Designing a minibinder for an AraC effector-binding domain protein

The target is an AraC effector-binding domain-containing protein from Salipaludibacillus.

Target sequence: MKVRGMKERLIVGVQWEGTFEEAGKGKLREMIEEVKSRMTEIKGKINETEFIGVSFHDRRGGFTQYAGWEVEQGEEVPAGMARCVLPEGKYAIYKHDKNNQIKDTYTELVQIIEDKGLTPLKPEEVDLYDDLPIKIELYSLDKLLDEELECEIHIPVIK

Starting binder sequence: EEALERRLAAIEAELEEAFQEFREIRRAFEQYVDAGEPKAARAAYMDMFTFYSTPLLLSITKRRYETKQALAEVRRRQ

In silico complex, binder last:
């Protein structure tokens, strides 16, 4: 795991919100495939091959998801799309290897963050039982939603 | 069209069967919350939010999406 100071990042894509069950039954995949089909509408992409998912676990049993690409400052948001702002600050950066299960990767990450004396950024005081309520996952576009899941995870942290 | 509809129905049955595990995890989470066991509740919550990202669910939802797209294309040509 690395800890990096990162400047503000702007993600342009689609926003979705719902339950874990809705996501697992295919709504999340439908949303992601939609934004991929509209990729050329998004101007100023910093890395076209790097797809970014941002989840905010901001309510019990569900979450808000943004999915798209990082863009340069000042770029327009296409109709029916949204902008997610990743604030300047410290991020814990950890790689999920395709040979592991994603839940084991997150379990390890929670422990390493704690062992380093860091605290995950939490948007609310209400306990929703999520140790990492803000999750950023960076994917290679050609492997997005593949059964052999591989991504880089960024978790905003404070000391 | 009819073959795609049968394929979609079979995939949706696979999805429902897979979701029996999710519902067990959700039930465990709710029980831990009610019992005031926050460490166990946090572990169960992690299992819930990562469920979609398991290889099984990624495979099922991919095939479901592709079949729905193929069916929509056939219907559009009518």
């Amino acid at each position: 795991m690395k800890v990096r100071g990162m400047k503000e990042r702007l993600i342009v894509g689609v926003q979705w919100e719902g339950t874990f069950e809705e996501a697992g039954k295919g709504k999340l995949r439908e949303m992601i495939e939609e934004v991929k089909s509209r990729m050329t509408e998004i101007k100023g992409k910093i890395n076209e091959t790097e797809f970014i998912g941002v989840s905010f676990h901001d309510r019990r049993g569900g979450f808000t998801q943004y999915a798209g690409w990082e863009v340069e400052q000042g770029e327009e948001v296409p109709a029916g799309m949204a902008r997610c702002v990743l604030p300047e600050g410290k991020y814990a950066i950890y790689k999920h290897d395709k040979n592991n299960q994603i839940k084991d990767t997150y379990t390890e990450l929670v422990q390493i963050i704690e062992d380093k004396g860091l605290t995950p950024l939490k948007p609310e005081e209400v306990d929703l039982y999520d140790d990492l309520p803000i999750k950023i996952e960076l994917y290679s576009l050609d492997k997005l939603l593949d059964e052999e899941l591989e991504c880089e995870i960024h978790i905003p942290v404070i000391k | 069209e009819e073959a795609l509809e049968r394929r979609l129905a079979a995939i949706e049955a696979e999805l429902e069967e897979a979701f029996q595990e999710f519902r067990e995890i959700r039930r465990a989470f709710e029980q831990y919350v009610d019992a005031g066991e926050p460490k166990a509740a946090r572990a169960a919550y992690m299992d819930m939010f990562t469920f979609y990202s398991t290889p099984l669910l990624l495979s099922i939802t991919k095939r479901r999406y592709e079949t729905k797209q193929a069916l929509a294309e056939v219907r559009r040509r009518q």

All structures here are computed models, and all binding outcomes are predictions rather than measurements.

1. In the starting binder, our first reference, Y45 on helix 2 rests against target F20, Y129 and D130, while S53 grazes target I102 and L149. Is the Y45H/S53Q variant a poorer binder? Prediction: No, it is a better binder. H45 hydrogen-bonds to the target backbone at R59 and G61, and Q53 settles against target I102 and L149 while hydrogen-bonding to Y139. The compact polar ring, the longer glutamine or both may account for the gain. This variant becomes the reference.

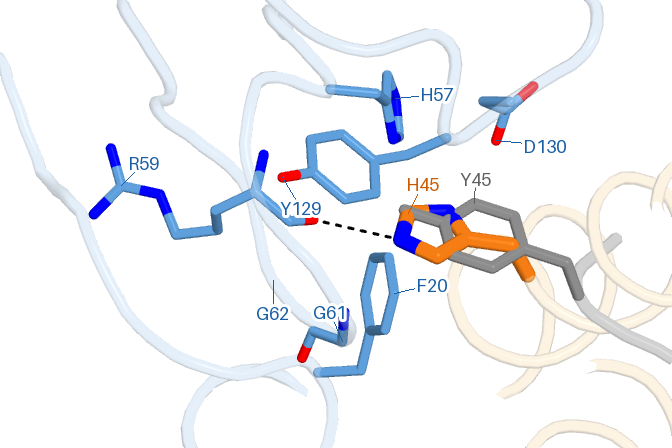
Y45H, with the old side chain gray, the new one orange and target residues, including F20, R59 and G61, blue. Each close-up shows one of several predicted models, with close polar atoms joined by dashes; the text follows the consensus of the predictions, so the two can differ.

2. Binder K39 on helix 2 has no steady target contact, and K62 on helix 3 lies against target R29. Would K39L/K62Q hurt the binder's grip? Prediction: Yes, it would weaken binding greatly. The variant cannot be placed reliably on the target, so no contacts explain the loss or single out either change.

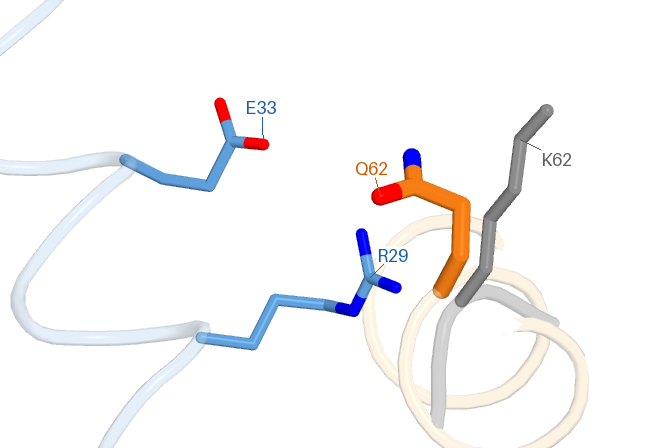
K62Q beside target R29 and E33, with the variant laid onto the reference pose.

3. Binder E30 on helix 1 forms a salt bridge with target R60. L58 on helix 3 touches target L145 and E147 and makes a backbone hydrogen bond to R29. Does E30Q/L58G show enhanced affinity? Prediction: No, diminished. Q30 has no steady partner, and G58 only brushes target R29 and E147. Losing either the charge pair or leucine's nonpolar bulk could be responsible.

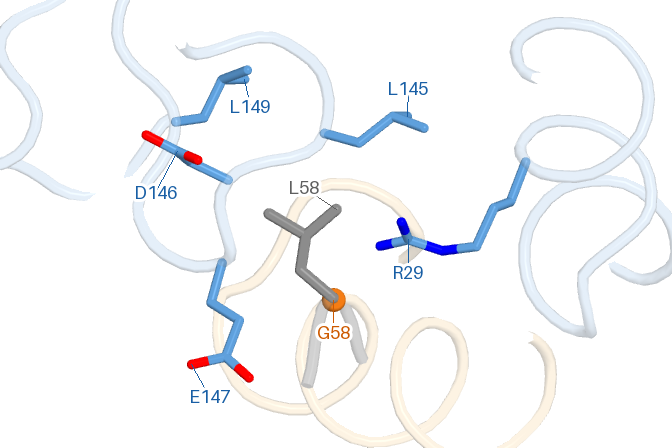
L58G with target R29, L145 and E147.

4. R42 on binder helix 2 lies along the target loop from L128 to D131, forming a salt bridge with D131. Does R42V reduce affinity? Prediction: Yes, it reduces it sharply. The binder adopts a different pose, with V42 against target F20, H57 and Y129. Arginine's reach and positive charge probably anchor the binder to this acidic loop, and valine offers neither.

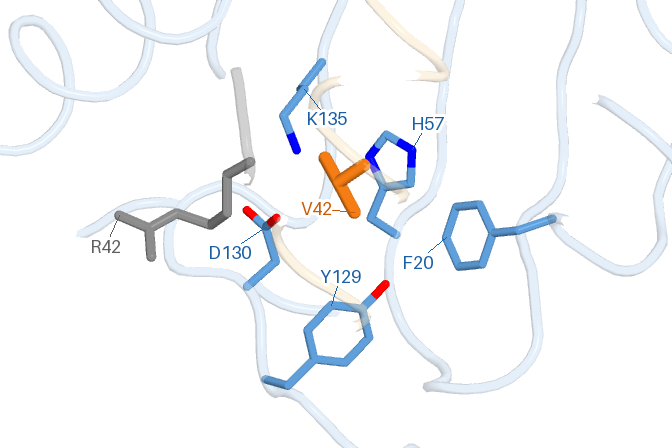
R42V with target F20, H57 and Y129, the old binder laid onto the new pose.

5. Binder H45 hydrogen-bonds to the target backbone, and F49, one turn along, nestles among target F20, S55, H57, F63, Y106 and K135. Is H45F/F49Y a poorer binder than the reference? Prediction: Yes, a far poorer binder. F45 touches target F20, H57, Y129 and D130 but cannot make histidine's hydrogen bonds, while Y49 keeps only target F20 and K135. The lost bonds may matter, as may forcing a hydroxyl into a snug pocket.

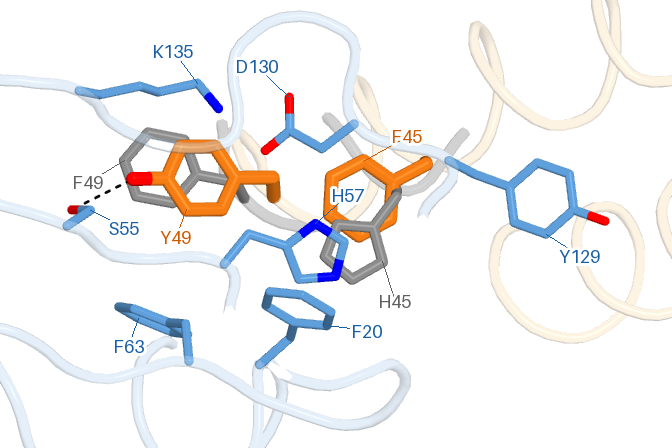
H45F and F49Y with target F20, H57, Y129 and K135.

6. E16 on binder helix 1 forms a salt bridge with target K25, while binder K39 has no steady partner. Would E16R/K39Q hurt the binder's grip? Prediction: No, binding should hold steady. Neither new residue makes lasting contact with the target, which suggests that this salt bridge is dispensable. The reference stays as it is.

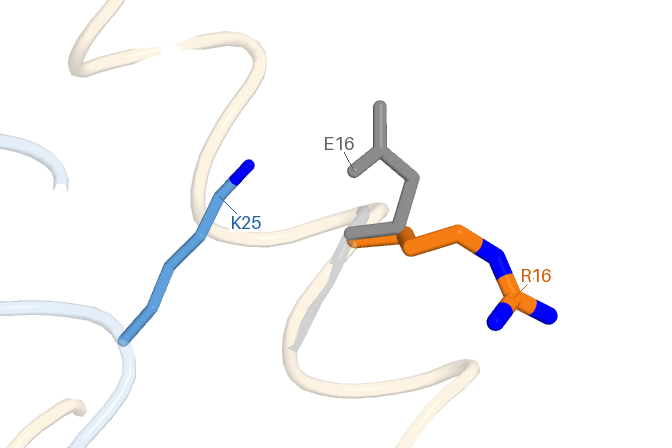
E16R with target K25.

7. Y52 on binder helix 2 leans on target A23, G24 and L28. Does Y52I show enhanced affinity over the reference? Prediction: Yes, enhanced. I52 keeps the contact with target G24 and picks up F63. A compact, branched hydrocarbon seems to suit this nonpolar patch better than a large ring with a polar tip. Y52I is carried forward.

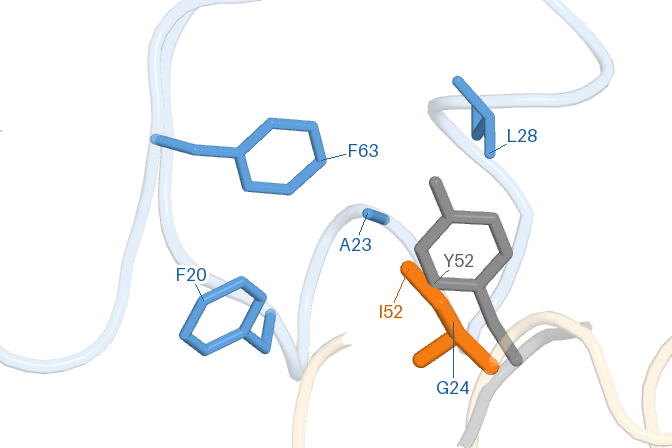
Y52I with target A23, G24, L28 and F63.

8. T50 on binder helix 2 touches target I102, K103 and Y106, and binder K62 lies against target R29. Does T50N/K62L reduce affinity? Prediction: No, it leaves it about as is. N50 retains only target K103, and L62 still meets R29. Position 50 appears to have some slack, and position 62 may not need a charge. Neither change is kept.

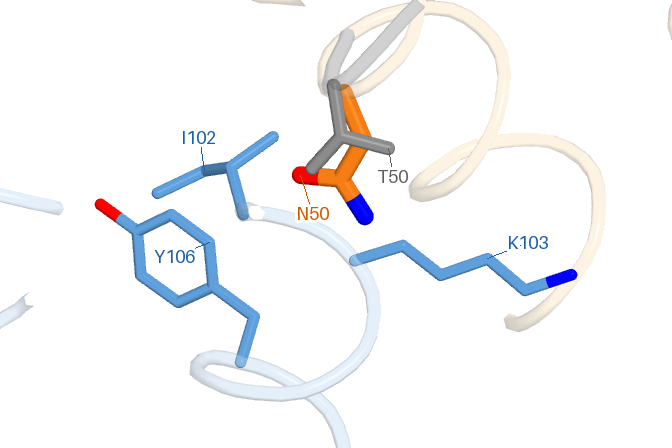
T50N with target I102, K103 and Y106.

9. Binder H45 sits against target F20, G61 and Y129 and hydrogen-bonds to the backbone of R59 and G61. Is H45Y, which restores the starting residue, a poorer binder? Prediction: Yes, a poorer binder. Y45 spreads across target F20, H57, R60, Y129 and D130 and bonds to the backbone of R59 and G62, while binder T61 loses its backbone hydrogen bond to target R29. Hydrogen bonding at position 45 is apparently not enough, and histidine's smaller ring may let the whole binder seat better.

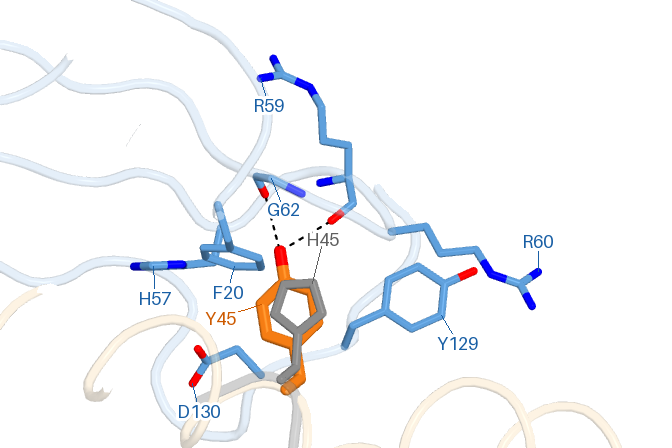
H45Y with target F20, R59, G62 and Y129.

10. On binder helix 1, F19 covers target E21, G24 and K25, and V33 just reaches target R60. Would F19E/V33A hurt the binder's grip? Prediction: Yes, it would weaken binding severely. E19 holds only target K25, and A33 skims R60 and Y129. Replacing a flat ring with a negative charge near target E21 is a plausible cause, though V33A may contribute.

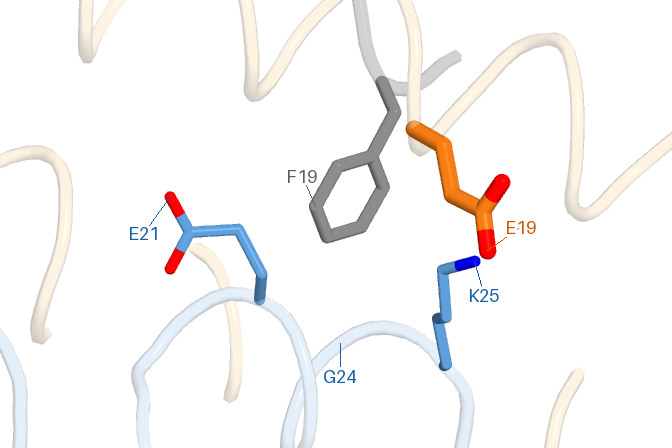
F19E with target E21, G24 and K25.

11. R26 on binder helix 1 forms a salt bridge with target E21, and binder F49 contacts target F20, S55, H57, Y106 and K135. Does R26K/F49Q show enhanced affinity? Prediction: No, diminished. K26 hardly reaches target E21. Q49 gains a hydrogen bond to target K135 but leaves S55 and Y106, and binder Q53 loses its bond to target Y139. The new bond probably cannot repay the combined loss of salt bridge and aromatic packing.

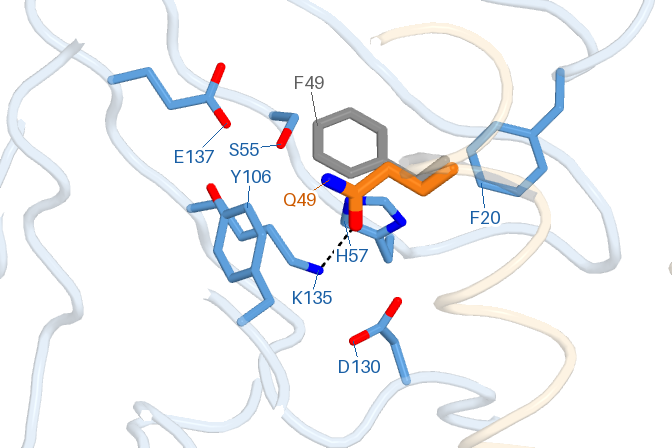
F49Q with target F20, H57, Y106 and K135.

12. Binder F19 lies over target E21, G24 and K25, while binder L58 meets target L145, D146 and E147 and makes a backbone hydrogen bond to R29. Does F19H/L58I reduce affinity? Prediction: No, it leaves it essentially unchanged. H19 still covers target G24 and K25, and I58 keeps D146 and E147, although binder positions 58 and 61 lose their hydrogen bonds to target R29. Keeping a ring and a nonpolar side chain may preserve enough of the fit. The reference stands.

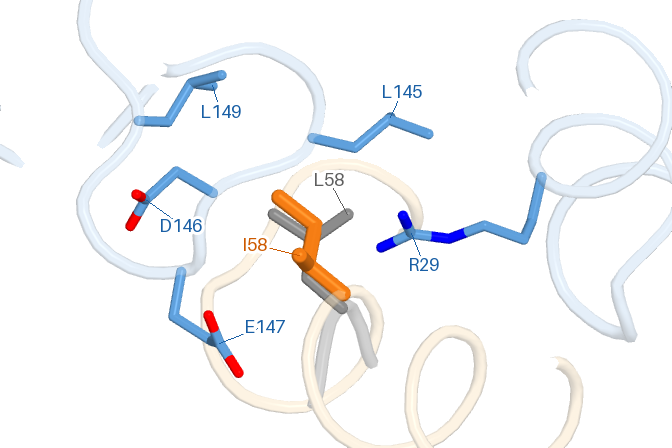
L58I with target R29, L145, D146 and E147.

13. R23 on binder helix 1 sits near the like charge of target K25, and S59 on helix 3 hydrogen-bonds to target E147. Is R23Y/S59R a poorer binder? Prediction: No, it is a better binder. Y23 hydrogen-bonds to target E21 and K25, and the binder's new R59 forms a salt bridge with target E147. Relieving repulsion and adding attraction could each help, but their shares cannot be separated. Both changes join the reference.

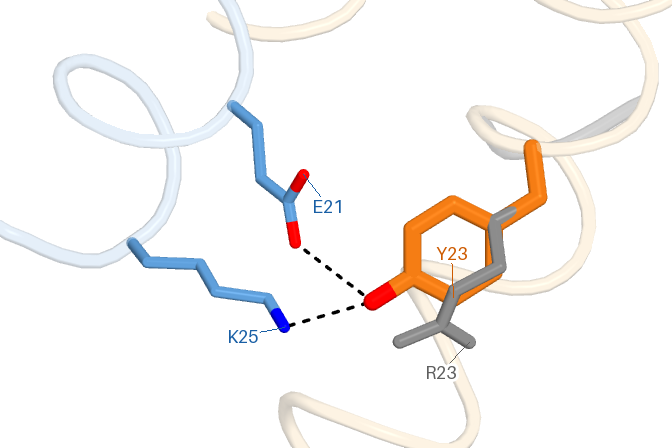
R23Y with target E21 and K25.

14. Binder H45 still touches target F20, G61 and Y129 and bonds to the target backbone at R59 and G61. Would H45V hurt the binder's grip? Prediction: Yes, it would weaken binding. V45 contacts target F20, Y129 and D130, but its side chain cannot form hydrogen bonds, which likely contributes to the loss. New salt bridges from binder E30 and D34 to target R60 apparently fail to compensate.

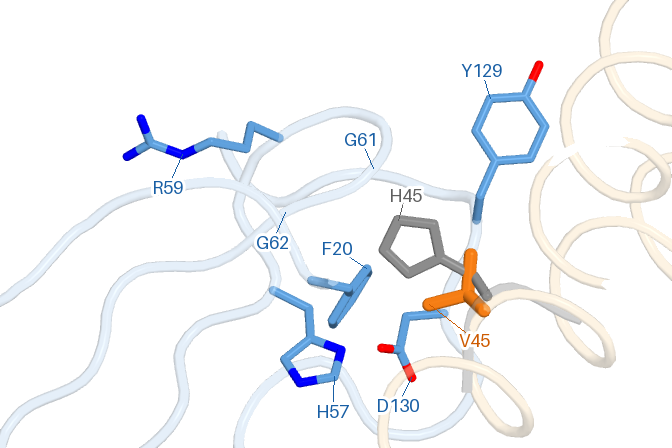
H45V with target F20, R59, G61 and Y129.

15. Y65 on binder helix 3 lies across R29, E30 and E33 of a target helix. Does Y65E show enhanced affinity? Prediction: No, greatly diminished. E65 finds no steady contact, the pose shifts, and binder L15, R42 and M46 part from target K25, L128 and V110, respectively. Glutamate lacks the ring's broad surface and is probably repelled by the target's nearby glutamates.

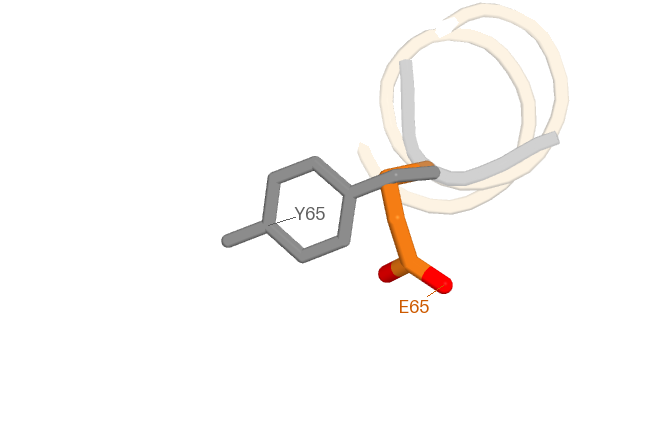
Y65E, with the old binder laid onto the new pose and no target residue close enough to draw.

16. Binder K62 rests against target R29. Does K62R reduce affinity? Prediction: No, it leaves it about the same. R62 keeps that contact and adds a salt bridge to target E147. The extra bridge may be worth little because binder R59 already pairs with that glutamate. The reference keeps K62.

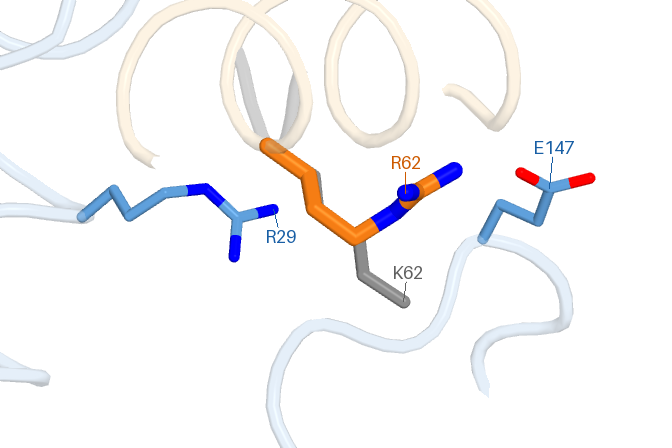
K62R with target R29 and E147.

17. Binder F19 covers target E21, G24 and K25, and R64 on helix 3 hydrogen-bonds to the backbone of target K25. Is F19R/R64T a poorer binder? Prediction: Yes, a much poorer binder. R19 only grazes target G24, and T64 has no steady contact. Binder E16 also loses its salt bridge, and Y23 its hydrogen bonds. A positive charge beside target K25, the missing ring or the lost backbone bond could each loosen this patch.

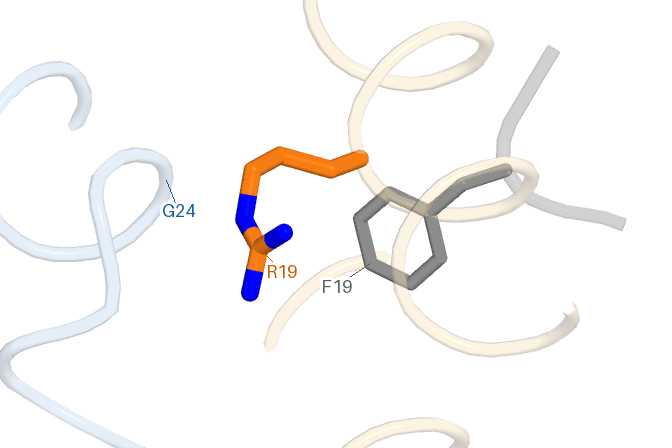
F19R near target G24, with the old binder laid onto the new pose.

The best design overall is variant 13, which carries R23Y/Y45H/Y52I/S53Q/S59R and is predicted to bind far better than the start.

Final binder sequence: EEALERRLAAIEAELEEAFQEFYEIRRAFEQYVDAGEPKAARAAHMDMFTFIQTPLLLRITKRRYETKQALAEVRRRQ

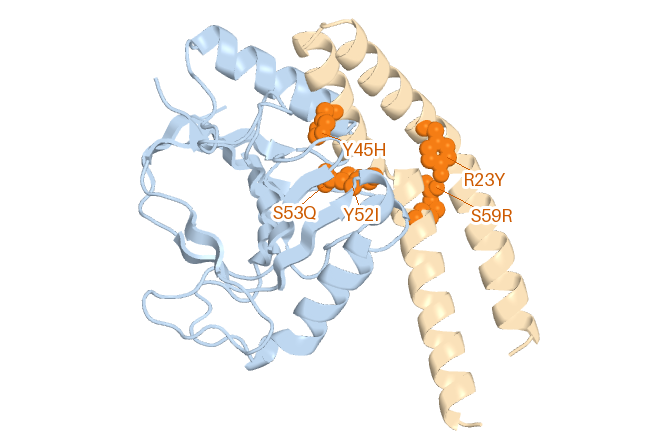
The final complex, with the target pale blue, the binder pale orange and side chains that differ from the start as orange spheres.

So what does this target want? On binder helix 2, the predictions favor arginine at 42 for the target's acidic loop, histidine at 45 for the backbone of target R59 and G61, and a compact nonpolar isoleucine at 52. On helix 3, they favor tyrosine at 65, lying across the target helix. Each of these preferences rests on a change tested alone.

Paired changes point more tentatively to a ring at binder position 19, a hydrogen-bonding tyrosine at 23, phenylalanine at 49, glutamine at 53, nonpolar bulk at 58 and arginine at 59. Positions 16 and 50 look more forgiving, as does 62 with leucine or arginine.

The predictions argue against valine at binder position 42, tyrosine or valine at 45 and a negative charge at 65. They also disfavor the K39L/K62Q pair and probably either charge at 19. An added hydrogen bond or salt bridge does not by itself ensure better predicted binding, and the fit of the side chain seems to matter at least as much.